The surface this antibody Fv covers is a patch of helix and neighbouring loops, with a short stretch of strand at one side, on a DUF4406 domain-containing protein from Comamonadaceae.

Target: MSGRIYIAGPMTGLPDLNFPAFHAEAQRLRAAGWHVENPAEINPDPAAGWEACMRKDIARLVLCDAICLLPGWSRSRGASIEHFVAVHLGLAVIYHEPPTAQALQFSRSI

Starting Fv: VH: EVQLVQSGAEVKKPGASVKVSCKASGYTFTESFMYWVRQAPGQGLEWIGEILLFLLTLNFNEKFKSRATLTVDTSTSTAYLELSSLRSEDTAVYYCARFQEGDYWGQGTLVTVSS VL: DIQMTQSPSSLSASVGDRVTITCKASQNIYAELAWFQQKPGKAPKGLIRSASILESGVPSRFSGSGSGTDFTLTISSLQPEDFATYYCQQQDSHPFTFGQGTKVEIK

Here is the predicted structure of the unmutated complex.
């Protein structure tokens, strides 16, 4: 599967703003053929304001085909907002731990 | 510092309603989650539901959805759980809890339902 | 609803022992698992979030591991203050169900 994917997850209150986790996931997804929107690359300055970062992030998110959810996303304000937007825009939801069979091919039975 | 302070113990008869309050301080109330958990005497923990204040959305355990109401008063930074049509098996300690970069719990409110 | 099954239901151990508690989910919850400690008469206290991330102020003898359906809480060197009941909770899908609990008793 190829396309454009956005990475969402917690940053605030974590060591190094959790940037290592974002960069590792971006590397993994790029190796799998994704064009990756990584918030740690979009907003590299830790002193940037939350709202300003969120505006840039959402602008990238809405152009994506999928959202990738890092561990702890559901307890993060920013990641929860991004997930809410992604779901209502019909983006595919992908989790940090892809199935071992094939992360690029999912069957949706609904 | 983050604090969640709950209302005092309640004794109710079957069929009544109870409204437990949870006053929050030490953080921006409207940017957080609030969820409710209960624990019957000698039993484990049971998740009741949550409100995401920054999205104004509610999620319930379906077991409680018809009887539980979650509300907030942002002017007093207070969350409420109301449980109606009480039964003896609703006897429990009710906790509010908040999570965002850390877990904080209220002290618990004992609700006793007895005939 | 996702069923969370803890093992064992209770255990006894000596100070200094390595203690392992397991939690099994009825379906894939990825890494969306938290561990809580509860002492009698007290509110629960969060220990681990996102399967492996220690909560602030939690001693380093506590650790969490696992993903998917199988998760482990480890206490590397049990201390007298670790006498408590431990709960896992999945945070992947509503309702956010808890395990039945594991009571840890100090010999």
């Amino acid at each position: 599967m190829s396309g454009r994917i956005y990475i969402a997850g917690p940053m605030t209150g974590l060591p190094d703003l959790n940037f290592p986790a974002f960069h590792a996931e971006a590397q993994r997804l790029r190796a799998a053929g994704w064009h990756v929107e990584n918030p740690a690359e979009i907003n590299p300055d830790p002193a940037a304001g939350w709202e300003a970062c969120m505006r840039k992030d959402i602008a990238r998110l809405v152009l994506c085909d999928a959202i990738c959810l890092l561990p702890g996303w559901s307890r993060s304000r920013g990641a929860s907002i991004e997930h809410f937007v992604a779901v209502h825009l019909g983006l595919a939801v992908i989790y940090h731990e892809p199935p071992t069979a094939q992360a690029l091919q999912f069957s949706r039975s609904i | 510092e983050v604090q969640l302070v709950q209302s005092g113990a309640e004794v109710k008869k079957p069929g009544a309603s109870v409204k437990v309050s949870c006053k929050a301080s030490g953080y921006t109330f409207t940017e957080s989650f609030m969820y409710w958990v209960r624990q019957a005497p000698g039993q484990g923990l049971e998740w009741i539901g949550e409100i995401l204040l920054f999205l104004l959305t509610l999620n319930f355990n379906e077991k409680f959805k018809s009887r539980a109401t979650l509300t907030v008063d942002t002017s007093t930074s207070t969350a409420y759980l109301e449980l109606s049509s009480l039964r003896s098996e609703d006897t429990a300690v009710y906790y509010c809890a908040r999570f965002q970069e850390g877990d904080y719990w209220g002290q618990g409110t004992l609700v006793t339902v007895s005939s | 609803d996702i069923q969370m099954t803890q093992s064992p239901s209770s255990l006894s151990a000596s100070v200094g022992d390595r203690v392992t508690i397991t939690c099994k989910a009825s379906q894939n919850i990825y890494a969306e698992l938290a561990w809580f400690q509860q002492k009698p008469g007290k509110a629960p206290k969060g220990l681990i979030r996102s399967a492996s991330i220690l909560e602030s102020g939690v001693p380093s003898r506590f650790s969490g591991s696992g993903s998917g359906t199988d998760f482990t809480l480890t206490i590397s060197s049990l201390q007298p203050e670790d006498f408590a009941t431990y709960y896992c909770q999945q945070q992947d899908s509503h309702p956010f169900t808890f395990g039945q609990g594991t009571k840890v008793e100090i010999k």

All structures and outcomes here are computed predictions, and none has been tested at the bench. Numbering runs sequentially along each chain rather than by an antibody scheme, and binder residues are marked heavy or light. Each mutant is built on the incumbent, the best design so far, and compared with it.

## Light Q91E

Problem: Light Q91, in CDR-L3, makes a backbone hydrogen bond with target S74. What does Q91E do?

Solution: Computed binding holds about level, and the starting design remains the incumbent. The glutamate forms a salt bridge with target R75 but gives up the hydrogen bond, perhaps an even trade.

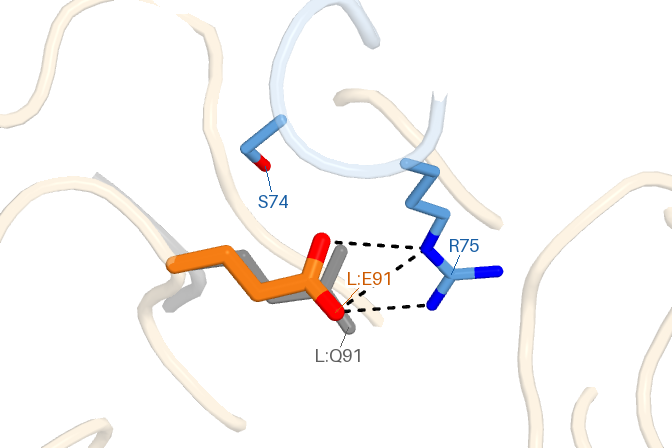
Light Q91E beside target S74 and R75, with the old side chain gray, the new one orange and target residues blue. Only one of the repeated predictions is pictured each time, with dashes for its possible hydrogen bonds; the description keeps to bonds found in a majority of the models.

## Heavy Q100Y/G102Y

Problem: In CDR-H3, heavy Q100 grazes target R75 and R77, while heavy G102 just reaches R75. How do two tyrosines fare here?

Solution: The mutant scores far below the incumbent and has no reliable placement on the target. The rings may crowd the arginines, or the loop may need glycine's flexibility.

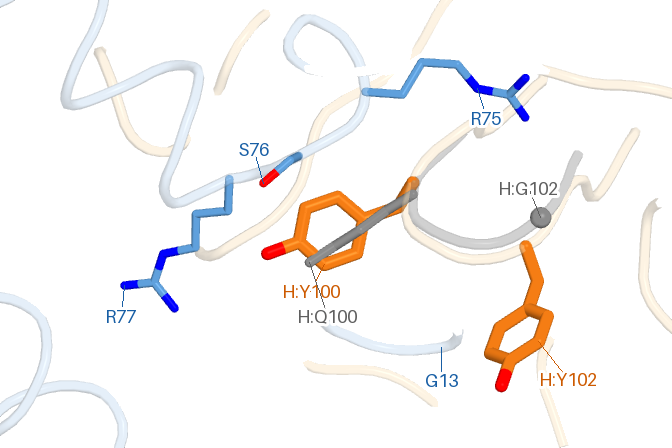
Heavy Q100Y/G102Y with target G13, R75, S76 and R77.

## Heavy E31K/light E32I

Problem: Heavy E31, in CDR-H1, lies against target R77 in a salt bridge. Light E32, in CDR-L1, hydrogen-bonds to the backbone of target G72. What follows when they become lysine and isoleucine?

Solution: Computed binding goes down sharply, leaving the pose uncertain. Lysine probably repels the arginine, and an isoleucine side chain cannot hydrogen-bond, but the two effects are not separated.

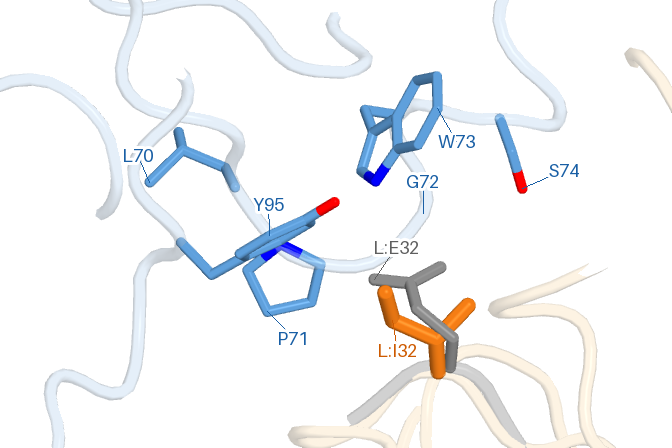
Light E32I, laid onto the earlier pose, with target L70 through S74 and Y95.

## Heavy F54L

Problem: Heavy F54, in CDR-H2, rests on the target helix at R77, S80 and I81. What happens with leucine, smaller but still hydrophobic?

Solution: The swap is expected to reduce affinity greatly. No dependable complex emerges, but a plausible reading is that a flat ring covers this helix in a way a branched chain cannot.

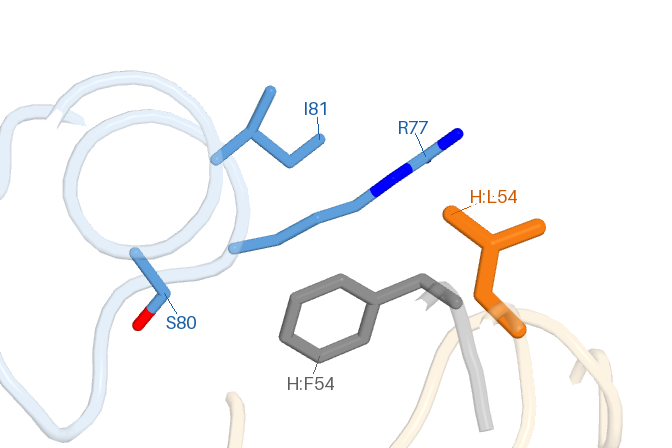
Heavy F54L, laid onto the earlier pose, with target R77, S80 and I81.

## Heavy L55Y

Problem: Next door, heavy L55 leans on target F84. How does a tyrosine compare?

Solution: It scores far below leucine, and its contacts cannot be assigned with confidence. The larger ring may not fit against the helix.

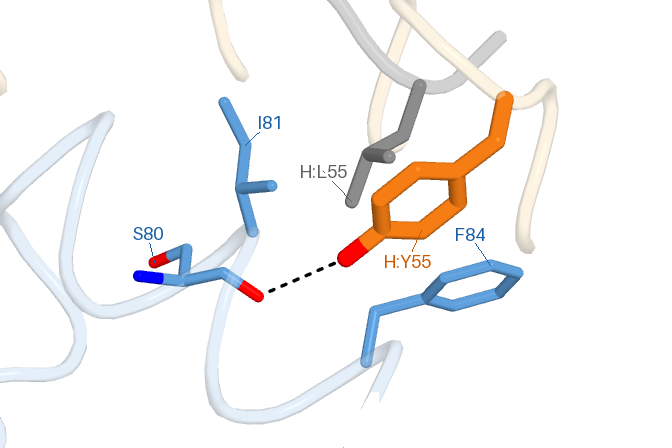
Heavy L55Y with target S80, I81 and F84.

## Heavy L55F

Problem: Heavy L55F replaces that same leucine against target F84 with a ring lacking the hydroxyl. Which way does it go?

Solution: Computed binding again goes down steeply, with no trustworthy pose. Since both rings do poorly, size or shape is a likelier cause than tyrosine's polarity.

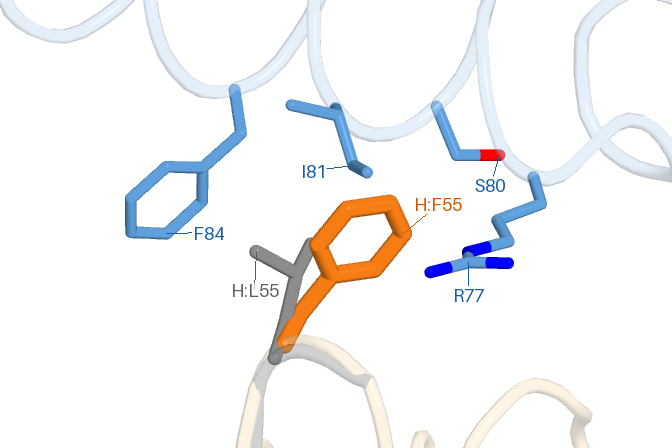
Heavy L55F, laid onto the earlier pose, with target R77, S80, I81 and F84.

## Light Y30I

Problem: Light Y30, in CDR-L1, sits against Y95 on the target's strand. What is the effect of isoleucine?

Solution: The mutant is expected to reduce affinity by a wide margin, and its docking is unresolved. Isoleucine presumably lacks the reach and flat face that tyrosine offers its aromatic partner.

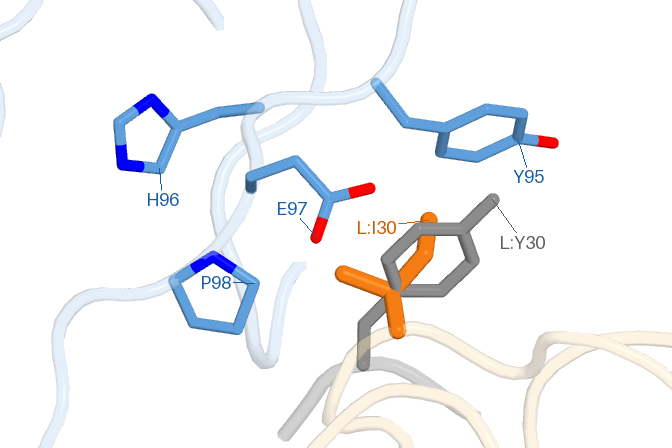
Light Y30I with target Y95, H96, E97 and P98.

## Heavy Q100Y

Problem: Heavy Q100 only brushes target R75 and R77. What does Q100Y do with heavy G102 left intact?

Solution: It scores below the incumbent, still the starting design, and gives no clear pose. This tyrosine is costly by itself, though the larger drop in the double mutant suggests that heavy G102Y adds harm.

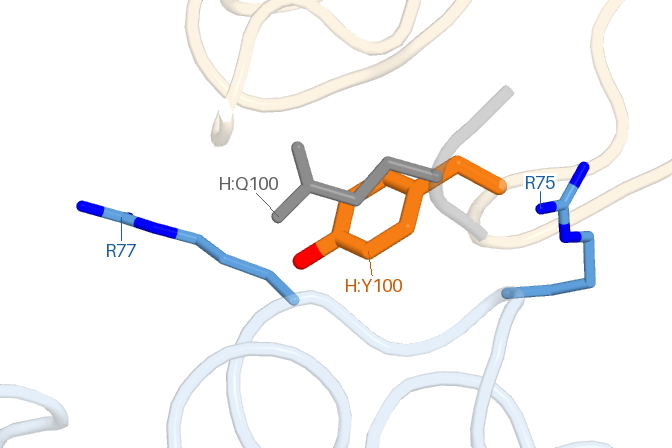
Heavy Q100Y with target R75 and R77.

## Light D92L

Problem: Light D92, in CDR-L3, makes only glancing contact with target Y95. What comes of exchanging its charge for leucine?

Solution: Computed binding goes up, and this mutant becomes the incumbent. Leucine settles against target Y95, probably because a nonpolar side chain suits the ring better than a carboxylate that prefers water. Across the interface, heavy L55 gains contact with target I81.

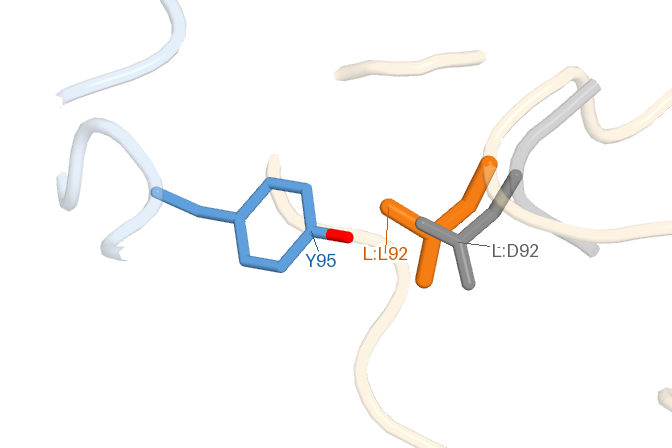
Light D92L with target Y95.

## Light Q91E beside L92

Problem: Light Q91 still has its backbone hydrogen bond with target S74. How does Q91E fare with light L92 next to it?

Solution: This time it scores above the incumbent and is carried forward. The salt bridge to target R75 is the same one seen before, so the contacts do not explain the difference. The neighbouring leucine may steady the loop enough for the charge pair to pay off.

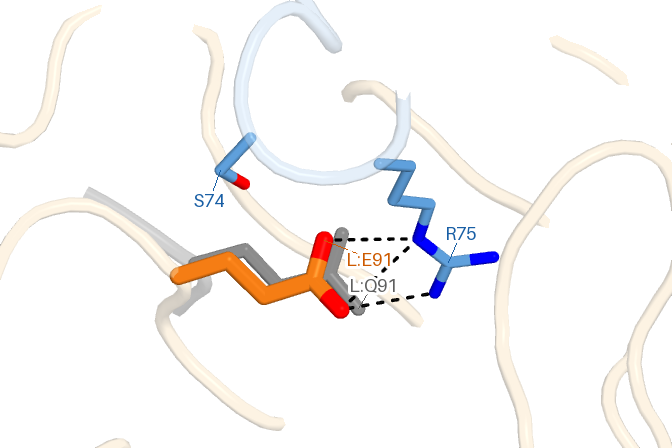
Light Q91E with target S74 and R75.

## Light S50D

Problem: Light S50, in CDR-L2, touches target P71. What does aspartate bring?

Solution: The swap is expected to reduce affinity and is dropped. Aspartate keeps the proline contact and hydrogen-bonds to the backbone of target G72. However, light E32 loses its own bond there, and light A31 and E32 both leave target P71. The two acids may be competing for one small loop.

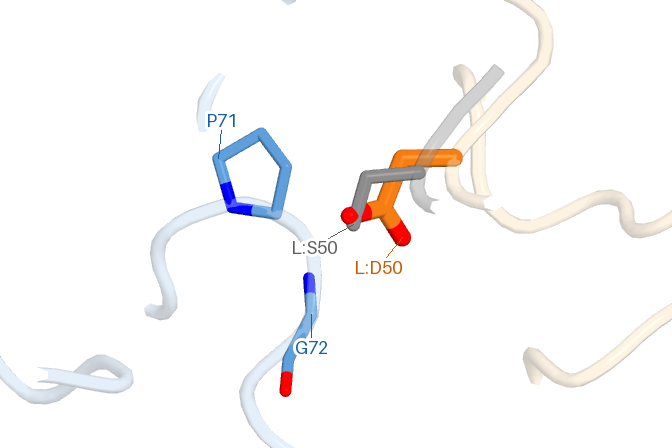
Light S50D with target P71 and G72.

## Heavy E31F/light R49Q

Problem: Heavy E31 pairs with target R77, while framework residue light R49 lies against target R75 despite their like charges. What if they become phenylalanine and glutamine?

Solution: Computed binding goes far down, and the binder shifts. The glutamine still touches target R75, but the phenylalanine meets target W50 and I81, and the salt bridge is gone. Despite new contacts elsewhere, heavy F54 leaves target R77 and S80, and heavy F33 leaves target R75. These losses probably outweigh any relief of repulsion, though neither swap is tested alone.

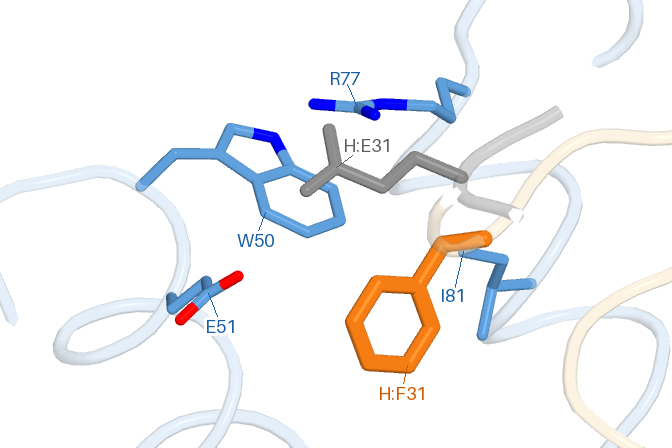
Heavy E31F, with the old binder laid onto the new pose, near target W50, E51, R77 and I81.

## Heavy F54I

Problem: Heavy F54 spans target R77, S80 and I81. How does isoleucine, which branches closer to the backbone than leucine, perform?

Solution: It scores far below the incumbent and cannot be placed reliably. With both aliphatic swaps faring badly, hydrophobicity alone seems insufficient here.

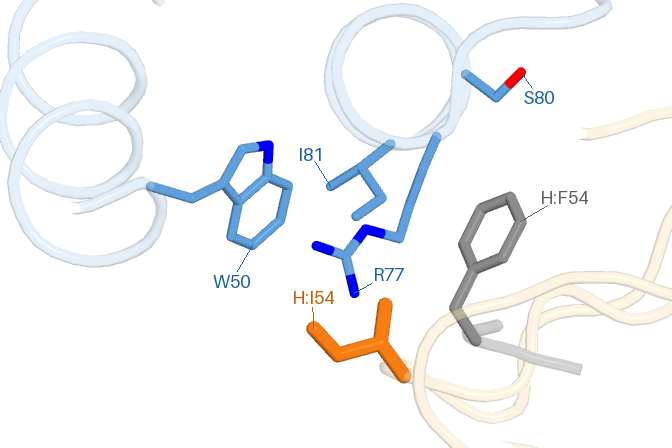
Heavy F54I with target W50, R77, S80 and I81.

## Heavy L55F with light E91 and L92

Problem: Heavy L55 now touches both target I81 and F84. What does L55F do in this background?

Solution: It is again expected to reduce affinity substantially. The ring keeps both partners and heavy F33 reaches target S80, but heavy F54 loses that serine and light E32 loses target P71. The extra bulk appears to unsettle the fit elsewhere.

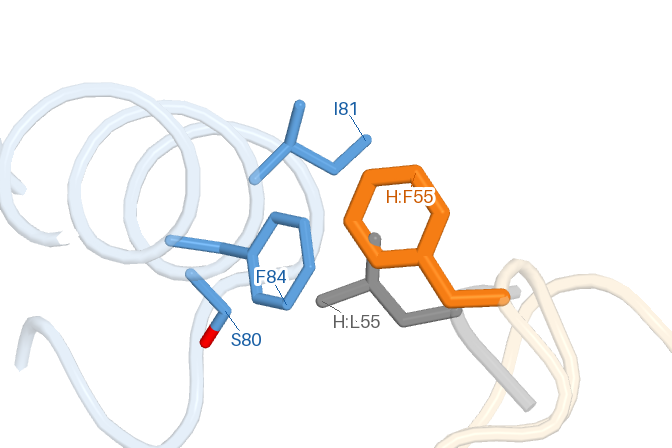
Heavy L55F with target S80, I81 and F84.

## Heavy F33I/F99L

Problem: Heavy F33, in CDR-H1, and heavy F99, in CDR-H3, both press on target R75. What happens when isoleucine and leucine replace the rings?

Solution: The pair is expected to enhance affinity and is kept. Both residues still contact target R75, heavy L99 adds a backbone hydrogen bond with it, and light E32 gains a hydrogen bond to target W73. Smaller side chains may let the target seat more closely, though the credit belongs to the swaps jointly.

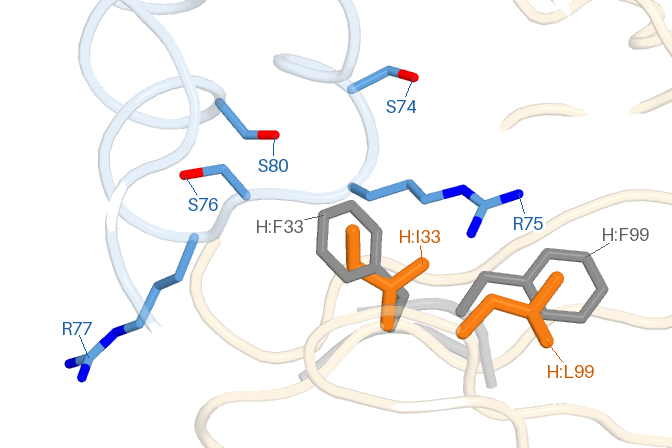
Heavy F33I/F99L with target S74 through R77 and S80.

## What this target wants

The best design carries light Q91E/D92L and heavy F33I/F99L. It scores far above the start, and its interface is predicted with moderate confidence.

Final Fv: VH: EVQLVQSGAEVKKPGASVKVSCKASGYTFTESIMYWVRQAPGQGLEWIGEILLFLLTLNFNEKFKSRATLTVDTSTSTAYLELSSLRSEDTAVYYCARLQEGDYWGQGTLVTVSS VL: DIQMTQSPSSLSASVGDRVTITCKASQNIYAELAWFQQKPGKAPKGLIRSASILESGVPSRFSGSGSGTDFTLTISSLQPEDFATYYCQQELSHPFTFGQGTKVEIK

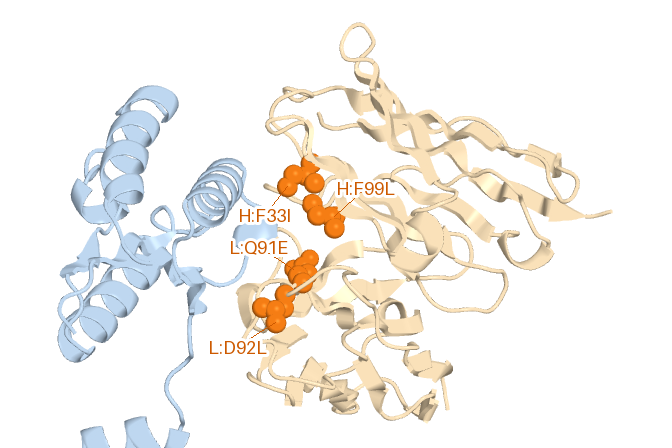
The final complex, target pale blue and binder pale orange, with side chains that differ from the start as orange spheres.

The predictions favor acids facing the target's arginines: light E55 and E91 at R75, and heavy E31 at R77. Around target R75 they prefer the aliphatic pair heavy I33 and L99 to two phenylalanines. Along the target helix they favor a ring at heavy 54 and leucine at heavy 55. Target Y95 is best met by tyrosine at light 30 and leucine at light 92, while light E32 supplies hydrogen bonds to target G72 and W73.

They disfavor leucine or isoleucine at heavy 54, rings at heavy 55, tyrosine at heavy 100, isoleucine at light 30 and an added acid at light 50. Both mutants that remove heavy E31 also score poorly, although each carries a second swap. Overall, the predictions favor new contacts that leave the surrounding ones in place, and a swap that is neutral in one background can help in another.